Client: How does a nanobody grip a mostly helical surface where a tryptophan and several small alanines lie among charged side chains? The target is a disulfide oxidoreductase from an Acidobacteriota bacterium, possibly just one domain of it.

Target sequence: MEPRFTSTMTVDAALAQHPAARWVFAAYHIGGCHGCSSASNETLAEVAEGYRLDLEKLLADLNGLT

Starting nanobody: EVQLVESGGGLVQPGGSLRLSCAASGRTFGIAVMGWFRQAPGQEREFVALIIVSDGSTDYSDSAKGRFTISRDNAKNTVYLQMNSLKPEDTGVYFCAALVRLRTVHMYWGQGTQVTVSS

Predicted starting complex, target first:
């Protein structure tokens, strides 16, 4: 089975998993956060909290990429 | 369902320029991101550039920054990739892609257009 996106995975790891993950992040406007020290080092859970996103929805969108 | 049709590929000398086009049709109202990937023979498909439909924000790969420009036609679901200062390493099949975000997310891909940079 191909690896899946998980809440504890970092943004950098997610970007390495699928070429389209960056596009999901772009659709959520992730990457312009001034309150984040470094989005690339944060987990998906931390990013969802910082951007006030639904973590389950974000993970579902990423995991739908196949 | 979204259909993407690329055009503008071809053979060009190093240092030359090409402009790729991608027209989206079908159920386009949910398109959130459009842009380009490329794939060289024997390599994985790699990100080149994207544009966010809602605000026109763009992002580029390190290899594209400063040489490629993505733009979108205001009135149409068409994006362009202006490629300047082309290098042999830019050779590959360039795929238009669209991220559709409604209840779920789905990624649609075009057929690809060949770009060859060779002296």
């Amino acid at each position: 089975m191909e690896p899946r996106f998980t809440s504890t995975m970092t943004v950098d790891a997610a970007l390495a998993q699928h070429p389209a993950a960056r596009w999901v992040f772009a659709a959520y406007h992730i990457g312009g956060c001034h309150g984040c020290s470094s989005a690339s080092n944060e987990t998906l859970a931390e990013v969802a909290e910082g951007y006030r996103l639904d973590l389950e929805k974000l993970l579902a969108d990423l995991n739908g990429l196949t | 369902e979204v259909q993407l049709v690329e055009s503008g590929g071809g053979l060009v000398q190093p240092g030359g320029s090409l402009r790729l086009s991608c027209a989206a049709s079908g159920r386009t109202f949910g398109i959130a991101v459009m842009g380009w990937f490329r794939q060289a023979p024997g390599q994985e498909r790699e990100f080149v550039a994207l544009i966010i439909v809602s605000d026109g924000s763009t992002d580029y790969s390190d290899s594209a920054k400063g040489r490629f420009t993505i733009s979108r036609d205001n009135a149409k679901n068409t994006v362009y990739l202006q490629m300047n200062s082309l290098k042999p390493e830019d050779t590959g099949v360039y795929f238009c892609a669209a991220l559709v975000r409604l209840r779920t997310v789905h990624m649609y891909w075009g057929q690809g257009t060949q770009v060859t940079v060779s002296s």

Consultant: It has to cover the nonpolar patch closely while accommodating the charges around it. In the starting design, the nanobody's Val33, Phe37, Phe47, Leu50, Ala97, Leu99 and Met107 surround the target's Trp23, and its Asp59 forms a salt bridge with the target's Arg22.

All structures and outcomes here are computed, with nothing measured in a lab. Numbering runs sequentially along each chain rather than by an antibody scheme. Mutations are always in the nanobody, and each candidate is compared with the best design so far, the reference.

Client: Take Gly35→Glu in CDR1 with Ile52→Glu in CDR2. Gly35 grazes the target's Trp23, and Ile52 rests against its Ala26 and His29.

Consultant: The pair is predicted to destabilize the complex severely, and no reliable pose emerges. Burying a carboxylate beside an indole or an alanine is probably costly, though either mutation could be responsible.

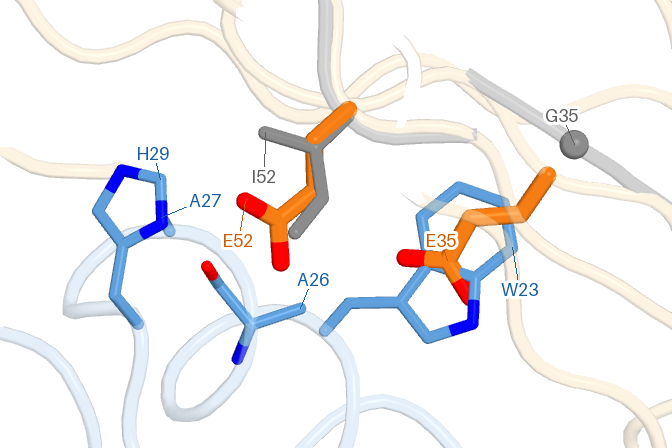
Ile52→Glu and Gly35→Glu overlaid on the reference pose near the target's Trp23, Ala26, Ala27 and His29, with old side chains gray, new ones orange and target residues blue. In every panel, a dashed line is a polar contact in that particular model; the text counts only contacts that most of the models share.

Client: What about Ala97→Tyr and Arg103→Lys in CDR3? Ala97 touches the target's Trp23, while Arg103 has a backbone hydrogen bond to its Lys57.

Consultant: That is a predicted loss, with no dependable pose to inspect. Arginine to lysine keeps the charge, so the likelier culprit is a large ring forced in where a methyl group meets the tryptophan.

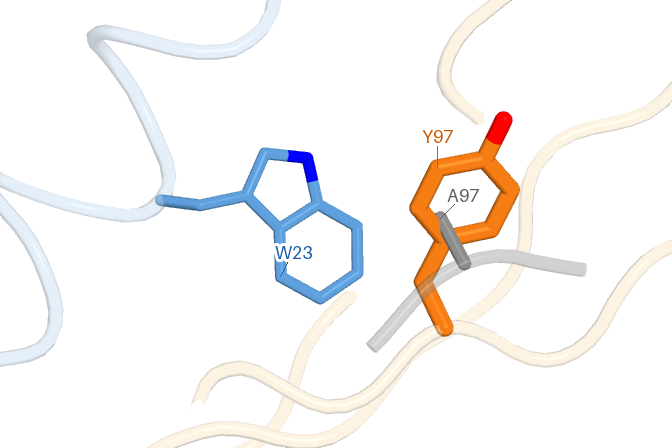
Ala97→Tyr beside the target's Trp23.

Client: And Leu50→Lys with Arg101→Tyr? Leu50 in CDR2 contacts the target's Arg22, Trp23 and Ala26, and Arg101 in CDR3 leans on its Tyr28.

Consultant: Predicted binding is much weaker, and the placement becomes uncertain. Lysine may spoil a nonpolar contact while bringing positive charge near the target's Arg22, but the tyrosine's share is unknown.

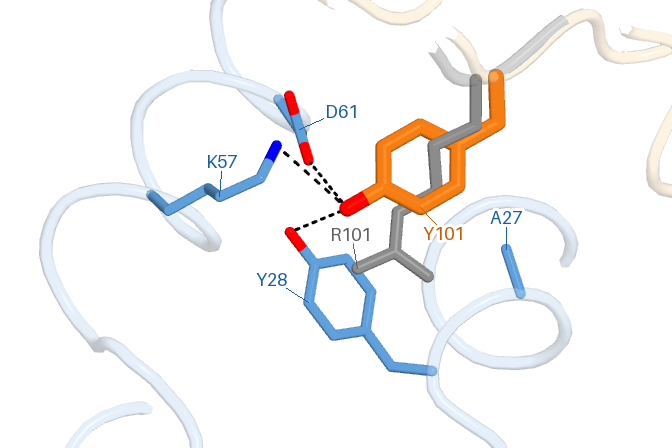
Arg101→Tyr with the target's Ala27, Tyr28, Lys57 and Asp61.

Client: Consider Ala98→Ile and Val105→Leu, both in CDR3. Ala98 only brushes the target's Trp23, and Val105 sits against its Asp61.

Consultant: Together they are predicted to stabilize the complex, and this candidate becomes the reference. Leu105 reaches the target's Val24 and Tyr28 as well as Asp61, with which it also makes a backbone hydrogen bond. The nanobody's Thr104 settles onto the target's Ala60 and Asp61, while Arg101 leaves the target's Tyr28. Ile98 stays marginal, so leucine's longer reach is the plausible explanation, although the two changes are not separated.

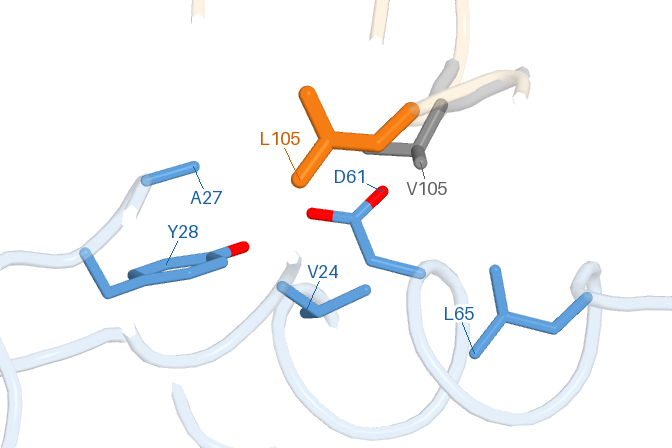
Val105→Leu among the target's Val24, Ala27, Tyr28, Asp61 and Leu65.

Client: How does Ile52→Tyr do alone? The isoleucine still lies on the target's Ala26 and His29.

Consultant: It is predicted to be strongly deleterious, leaving no credible pose. A broad, rigid ring may simply not fit at this edge of the site.

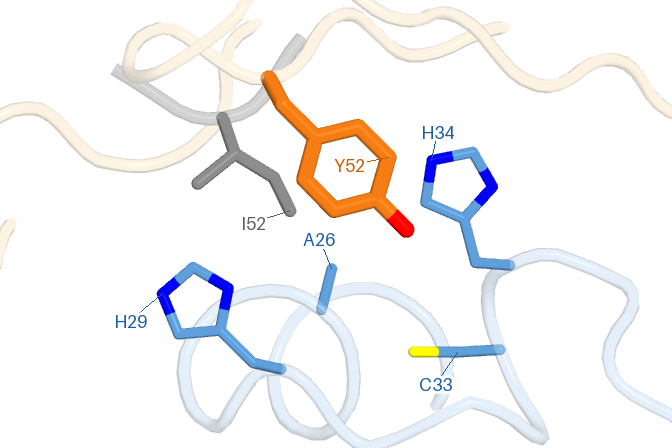
Ile52→Tyr near the target's Ala26, His29, Cys33 and His34.

Client: Suppose Ile52→Phe comes with Ser54→Thr. Ile52 has those same contacts, and its CDR2 neighbor Ser54 hydrogen bonds to the target's His29.

Consultant: The result is a large predicted loss, again without a settled pose. Phenylalanine lacks tyrosine's hydroxyl, which suggests the ring itself is the trouble, though Thr54 may contribute.

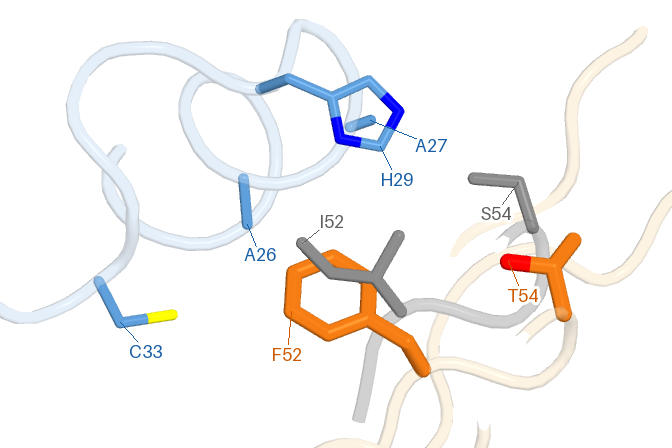
Ile52→Phe and Ser54→Thr with the target's Ala26, Ala27, His29 and Cys33.

Client: What of Ile52→Lys with Met107→Ile? Ile52 meets the target's Ala26 and His29, and Met107 in CDR3 covers its Ala20 and Trp23.

Consultant: Predicted binding is stronger, so both mutations join the reference. Lys52 keeps both contacts and adds a hydrogen bond to the target's His29, while Ser54 loses its own. Ile107 only skims the target's Ala20, Trp23, Leu65 and Thr66. The nanobody's Phe37 picks up the target's Ala20, and Thr104 loosens from the target's Ala60 and Asp61. Lysine plausibly suits this edge, with a slim, flexible stem for packing and an amine for bonding, but the gain belongs to the pair.

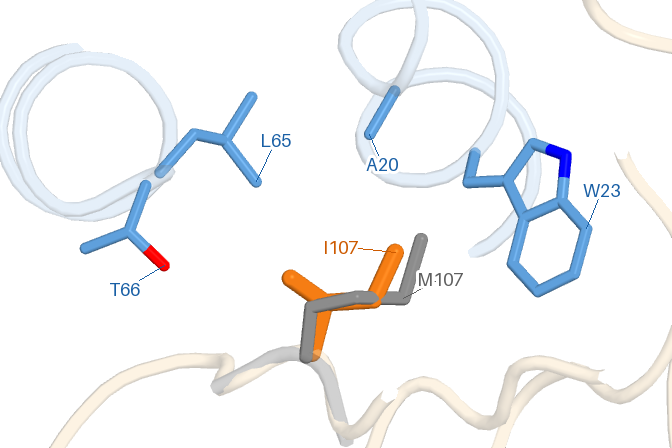
Met107→Ile beside the target's Ala20, Trp23, Leu65 and Thr66.

Client: Then Lys52→Gly, at the residue that now touches the target's Ala26 and bonds to its His29?

Consultant: This is predicted to destabilize the complex. Glycine makes no lasting contact with the target, which suggests the lysine side chain does useful work.

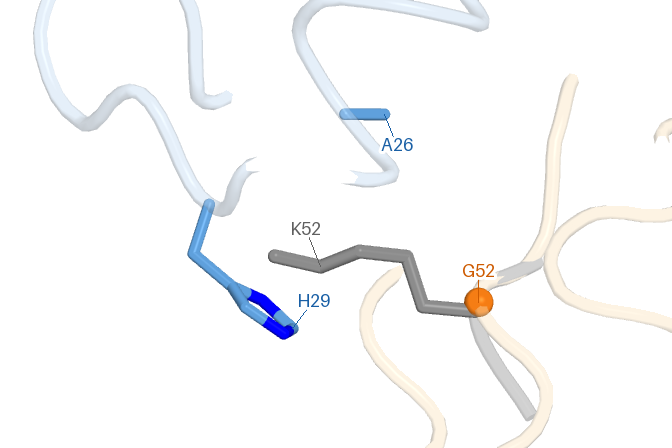
Lys52→Gly with the target's Ala26 and His29.

Client: In CDR1, what do Gly30→Ser and Met34→Thr do? Gly30 has no consistent target contact, and Met34 is just within reach of the target's Trp23.

Consultant: They are predicted to be neutral, and the reference stands. Ser30 remains out of contact and Thr34 is as marginal as the methionine, so presumably neither side chain carries much of the interface.

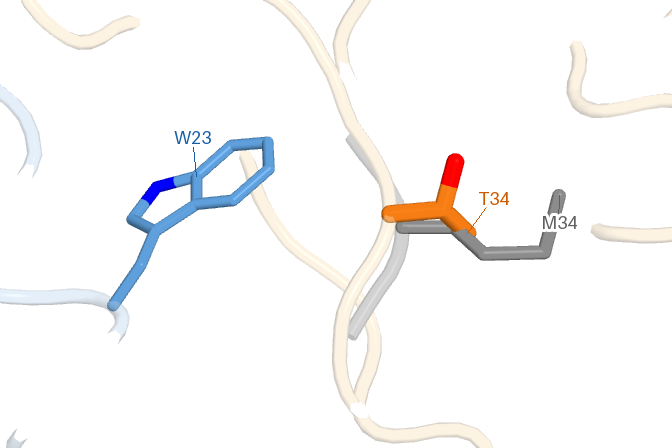
Met34→Thr near the target's Trp23.

Client: How about Ala32→Ser with Ala97→Val? Ala32 in CDR1 grazes the target's Ala27, and Ala97 lies against its Trp23.

Consultant: Predicted binding is far weaker. Ser32 still only grazes, while Val97 keeps the tryptophan contact and adds a backbone hydrogen bond to it. The nanobody's Val33 and Ile107 gain the target's Ala26 and Ala20 respectively, and Phe37 loses that Ala20. These contacts do not explain so large a drop, though extra bulk at 97 may disturb how the core seats.

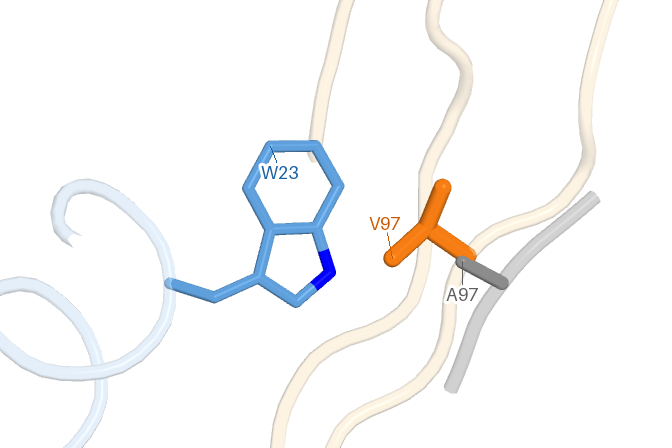
Ala97→Val against the target's Trp23.

Client: And Ala97→Leu with Ile107→Gly? Ala97 touches the target's Trp23, and Ile107 lightly brushes its Ala20, Trp23, Leu65 and Thr66.

Consultant: Here the predicted loss is large. Leu97 contacts the target's Ala20 and Trp23, with a backbone hydrogen bond to the latter, and Gly107 holds nothing. Again Val33 gains the target's Ala26 while Phe37 loses its Ala20. Crowding at 97, a gap at 107, or both could be to blame.

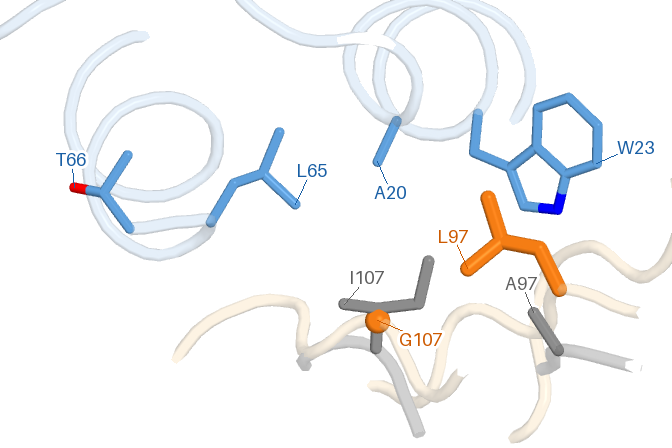
Ala97→Leu and Ile107→Gly with the target's Ala20, Trp23, Leu65 and Thr66.

Client: What happens with Thr104→Tyr in CDR3? The threonine now hardly reaches the target's Asp61.

Consultant: It is predicted to be beneficial and is carried into the reference. Tyr104 lies across the target's Lys57, Ala60 and Asp61, and neighboring Leu105 adds the target's Ala27. As the only mutation, tyrosine earns the credit. Its flat ring probably covers the alanine and the lysine's hydrocarbon stem, while its hydroxyl tolerates the charged surroundings.

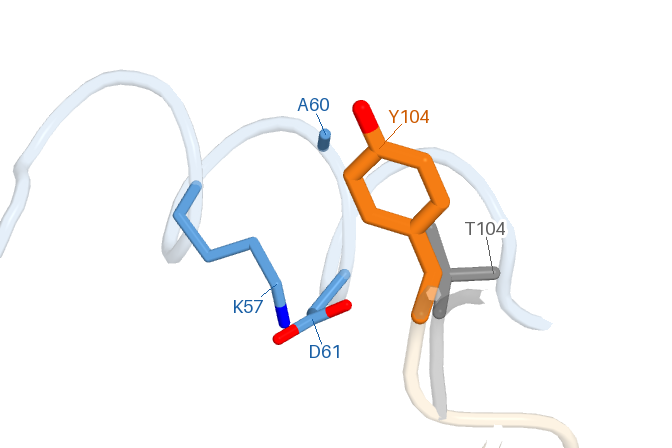
Thr104→Tyr alongside the target's Lys57, Ala60 and Asp61.

Client: Take Ile98→Trp with Tyr104→Trp. Ile98 brushes the target's Trp23, and Tyr104 spans its Lys57, Ala60 and Asp61.

Consultant: The combination is predicted to be deleterious. Trp98 remains marginal, and Trp104 keeps only a faint touch on the target's Asp61. Leu50 and Leu105 also let go of the target's Ala26 and Ala27 respectively. The larger ring apparently cannot lie where tyrosine does, although Trp98 might also distort the loop.

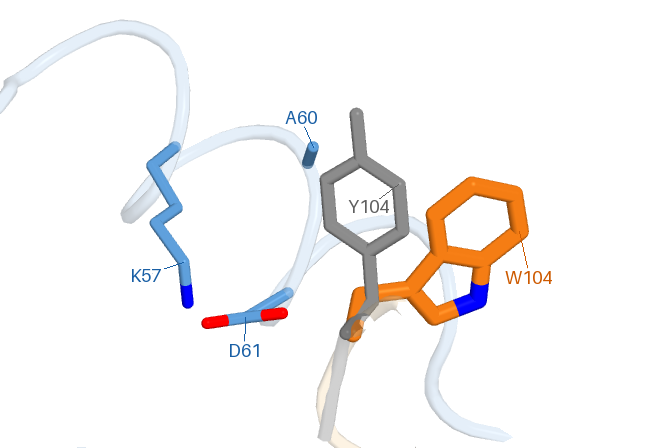
Tyr104→Trp with the target's Lys57, Ala60 and Asp61.

Client: What about Gly35→Ala by itself? That glycine is barely in contact with the target's Trp23.

Consultant: One added methyl group is predicted to destabilize the complex greatly, and no trustworthy pose remains. Glycine likely leaves room for the tryptophan or the side chains around it, which would also fit the loss seen when glutamate is here. A position can matter while making almost no contact.

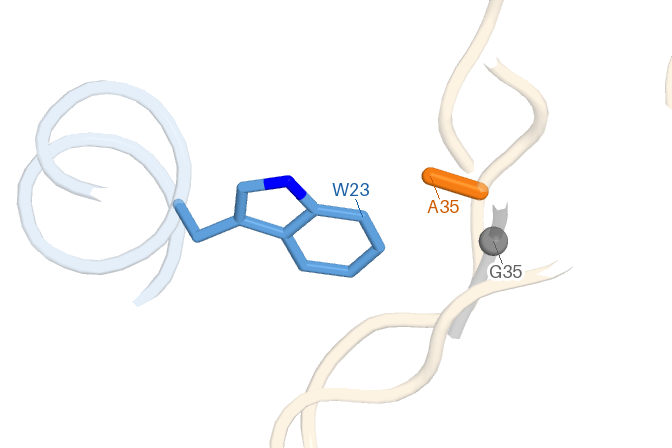
Gly35→Ala next to the target's Trp23.

Client: Consider Leu50→Asn and Leu105→Arg. Leu50 contacts the target's Arg22, Trp23 and Ala26. Leu105 contacts its Val24, Ala27, Tyr28 and Asp61, with a backbone hydrogen bond to that aspartate.

Consultant: A heavy predicted loss follows, with no clear placement on the target. Both mutations put polar groups on largely nonpolar patches, probably shedding water for little return, and either could suffice.

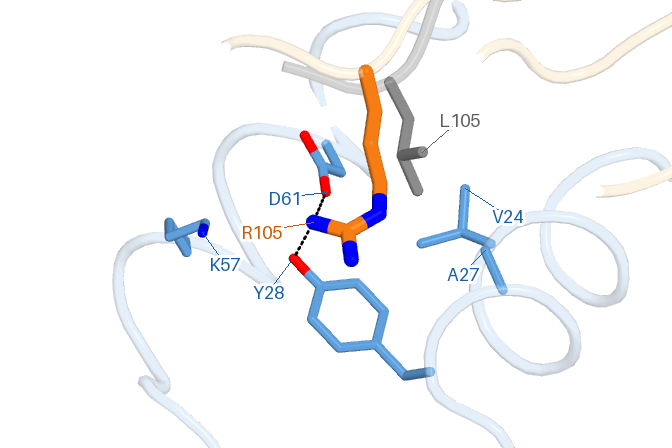
Leu105→Arg among the target's Val24, Ala27, Tyr28, Lys57 and Asp61.

Client: And Lys52→Ile with Leu105→Val, restoring two starting residues? Lys52 touches the target's Ala26 and bonds to its His29, while Leu105 spans its Val24, Ala27, Tyr28 and Asp61.

Consultant: This is predicted to be highly deleterious. Ile52 touches both target residues without the hydrogen bond, and Val105 retains only its packing on the target's Asp61. Phe47 loses the target's Trp23, Tyr104 loses its Lys57, and its Ala20 passes from Phe37 to Ile107. The longer side chains seem to secure both flanks of the site, though their shares cannot be divided.

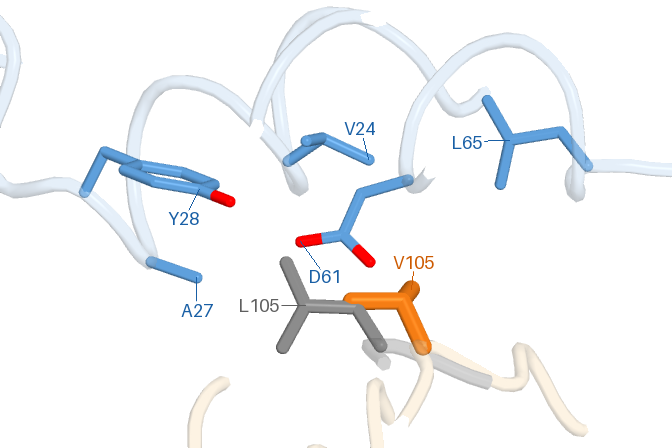
Leu105→Val with the target's Val24, Ala27, Tyr28, Asp61 and Leu65.

Client: How do Ala97→Leu and Ile107→Val fare? Ala97 meets the target's Trp23, and in the current reference Ile107 rests on its Leu65.

Consultant: Predicted binding is much weaker. Val107 preserves that contact, and Leu97 again touches the target's Ala20 and Trp23, with the backbone hydrogen bond. Val33 gains the target's Ala26 and Phe37 loses its Ala20, as before. Since the change at 107 is mild, suspicion falls on enlarging 97, although that is never tested alone.

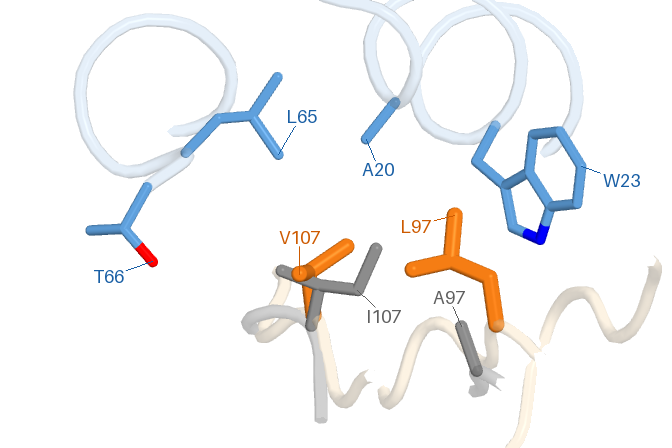
Ile107→Val and Ala97→Leu near the target's Ala20, Trp23, Leu65 and Thr66.

Client: What about Tyr104→His with Leu105→Val? Tyr104 covers the target's Lys57, Ala60 and Asp61, and Leu105 its Val24, Ala27, Tyr28 and Asp61.

Consultant: They bring a large predicted loss. His104 scarcely reaches the target's Asp61, and Val105 contacts only that residue. Arg101 returns to the target's Tyr28 and Ile107 gains its Ala20 and Trp23, evidently without compensating. Both replacements are probably too short to cover this flank.

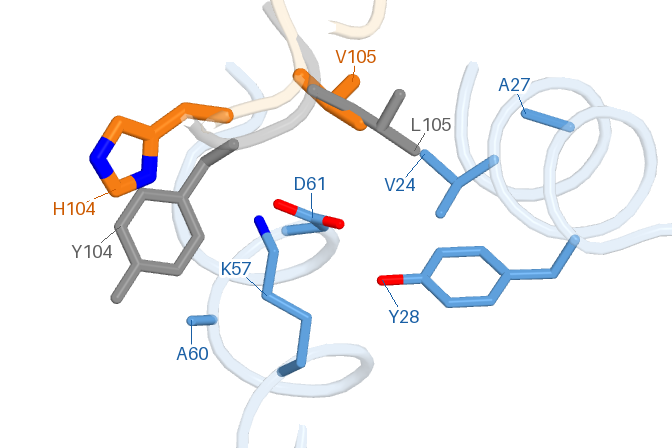
Leu105→Val and Tyr104→His with the target's Val24, Ala27, Tyr28, Lys57, Ala60 and Asp61.

Client: Which design comes out best overall?

Consultant: The reference carrying Ile52→Lys, Ala98→Ile, Thr104→Tyr, Val105→Leu and Met107→Ile. Its predicted binding is far stronger than the starting design's, though the modelled interface is only moderately confident.

Final nanobody: EVQLVESGGGLVQPGGSLRLSCAASGRTFGIAVMGWFRQAPGQEREFVALIKVSDGSTDYSDSAKGRFTISRDNAKNTVYLQMNSLKPEDTGVYFCAILVRLRYLHIYWGQGTQVTVSS

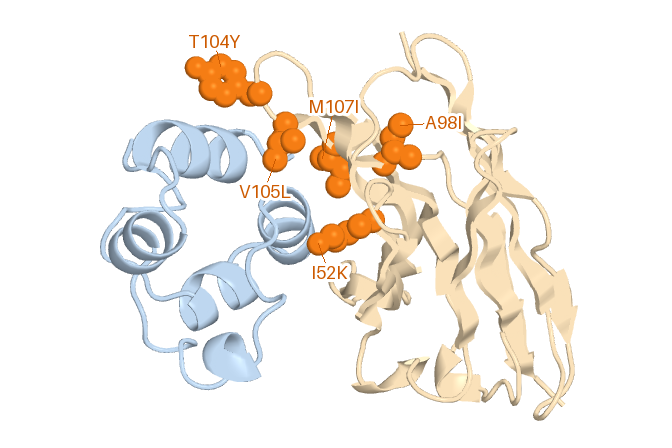
The whole final complex, with the target pale blue, the nanobody pale orange and side chains that differ from the start as orange spheres.

Client: So what does this target want from a binder?

Consultant: The predictions favor a snug nonpolar cradle for the target's Trp23, built from the nanobody's Val33, Phe37, Phe47, Leu50 and Leu99, with Gly35 and Ala97 kept small. The salt bridge from Asp59 to the target's Arg22 persists, though it is untested.

On one flank, they favor a slim hydrogen bond donor, Lys52, at the target's Ala26 and His29. On the other, they favor Leu105 reaching the target's Val24, Ala27, Tyr28 and Asp61, and Tyr104 lying over its Lys57, Ala60 and Asp61. Ile107 adds a nonpolar contact with the target's Leu65.

They disfavor even a methyl at 35, and an aromatic ring or glycine at 52. Judging from paired mutations, it also seems best to avoid extra bulk at 97, polar residues at 50, valine or arginine at 105, and histidine or tryptophan at 104. The favored design leaves room at the central tryptophan and extends its reach on the flanks.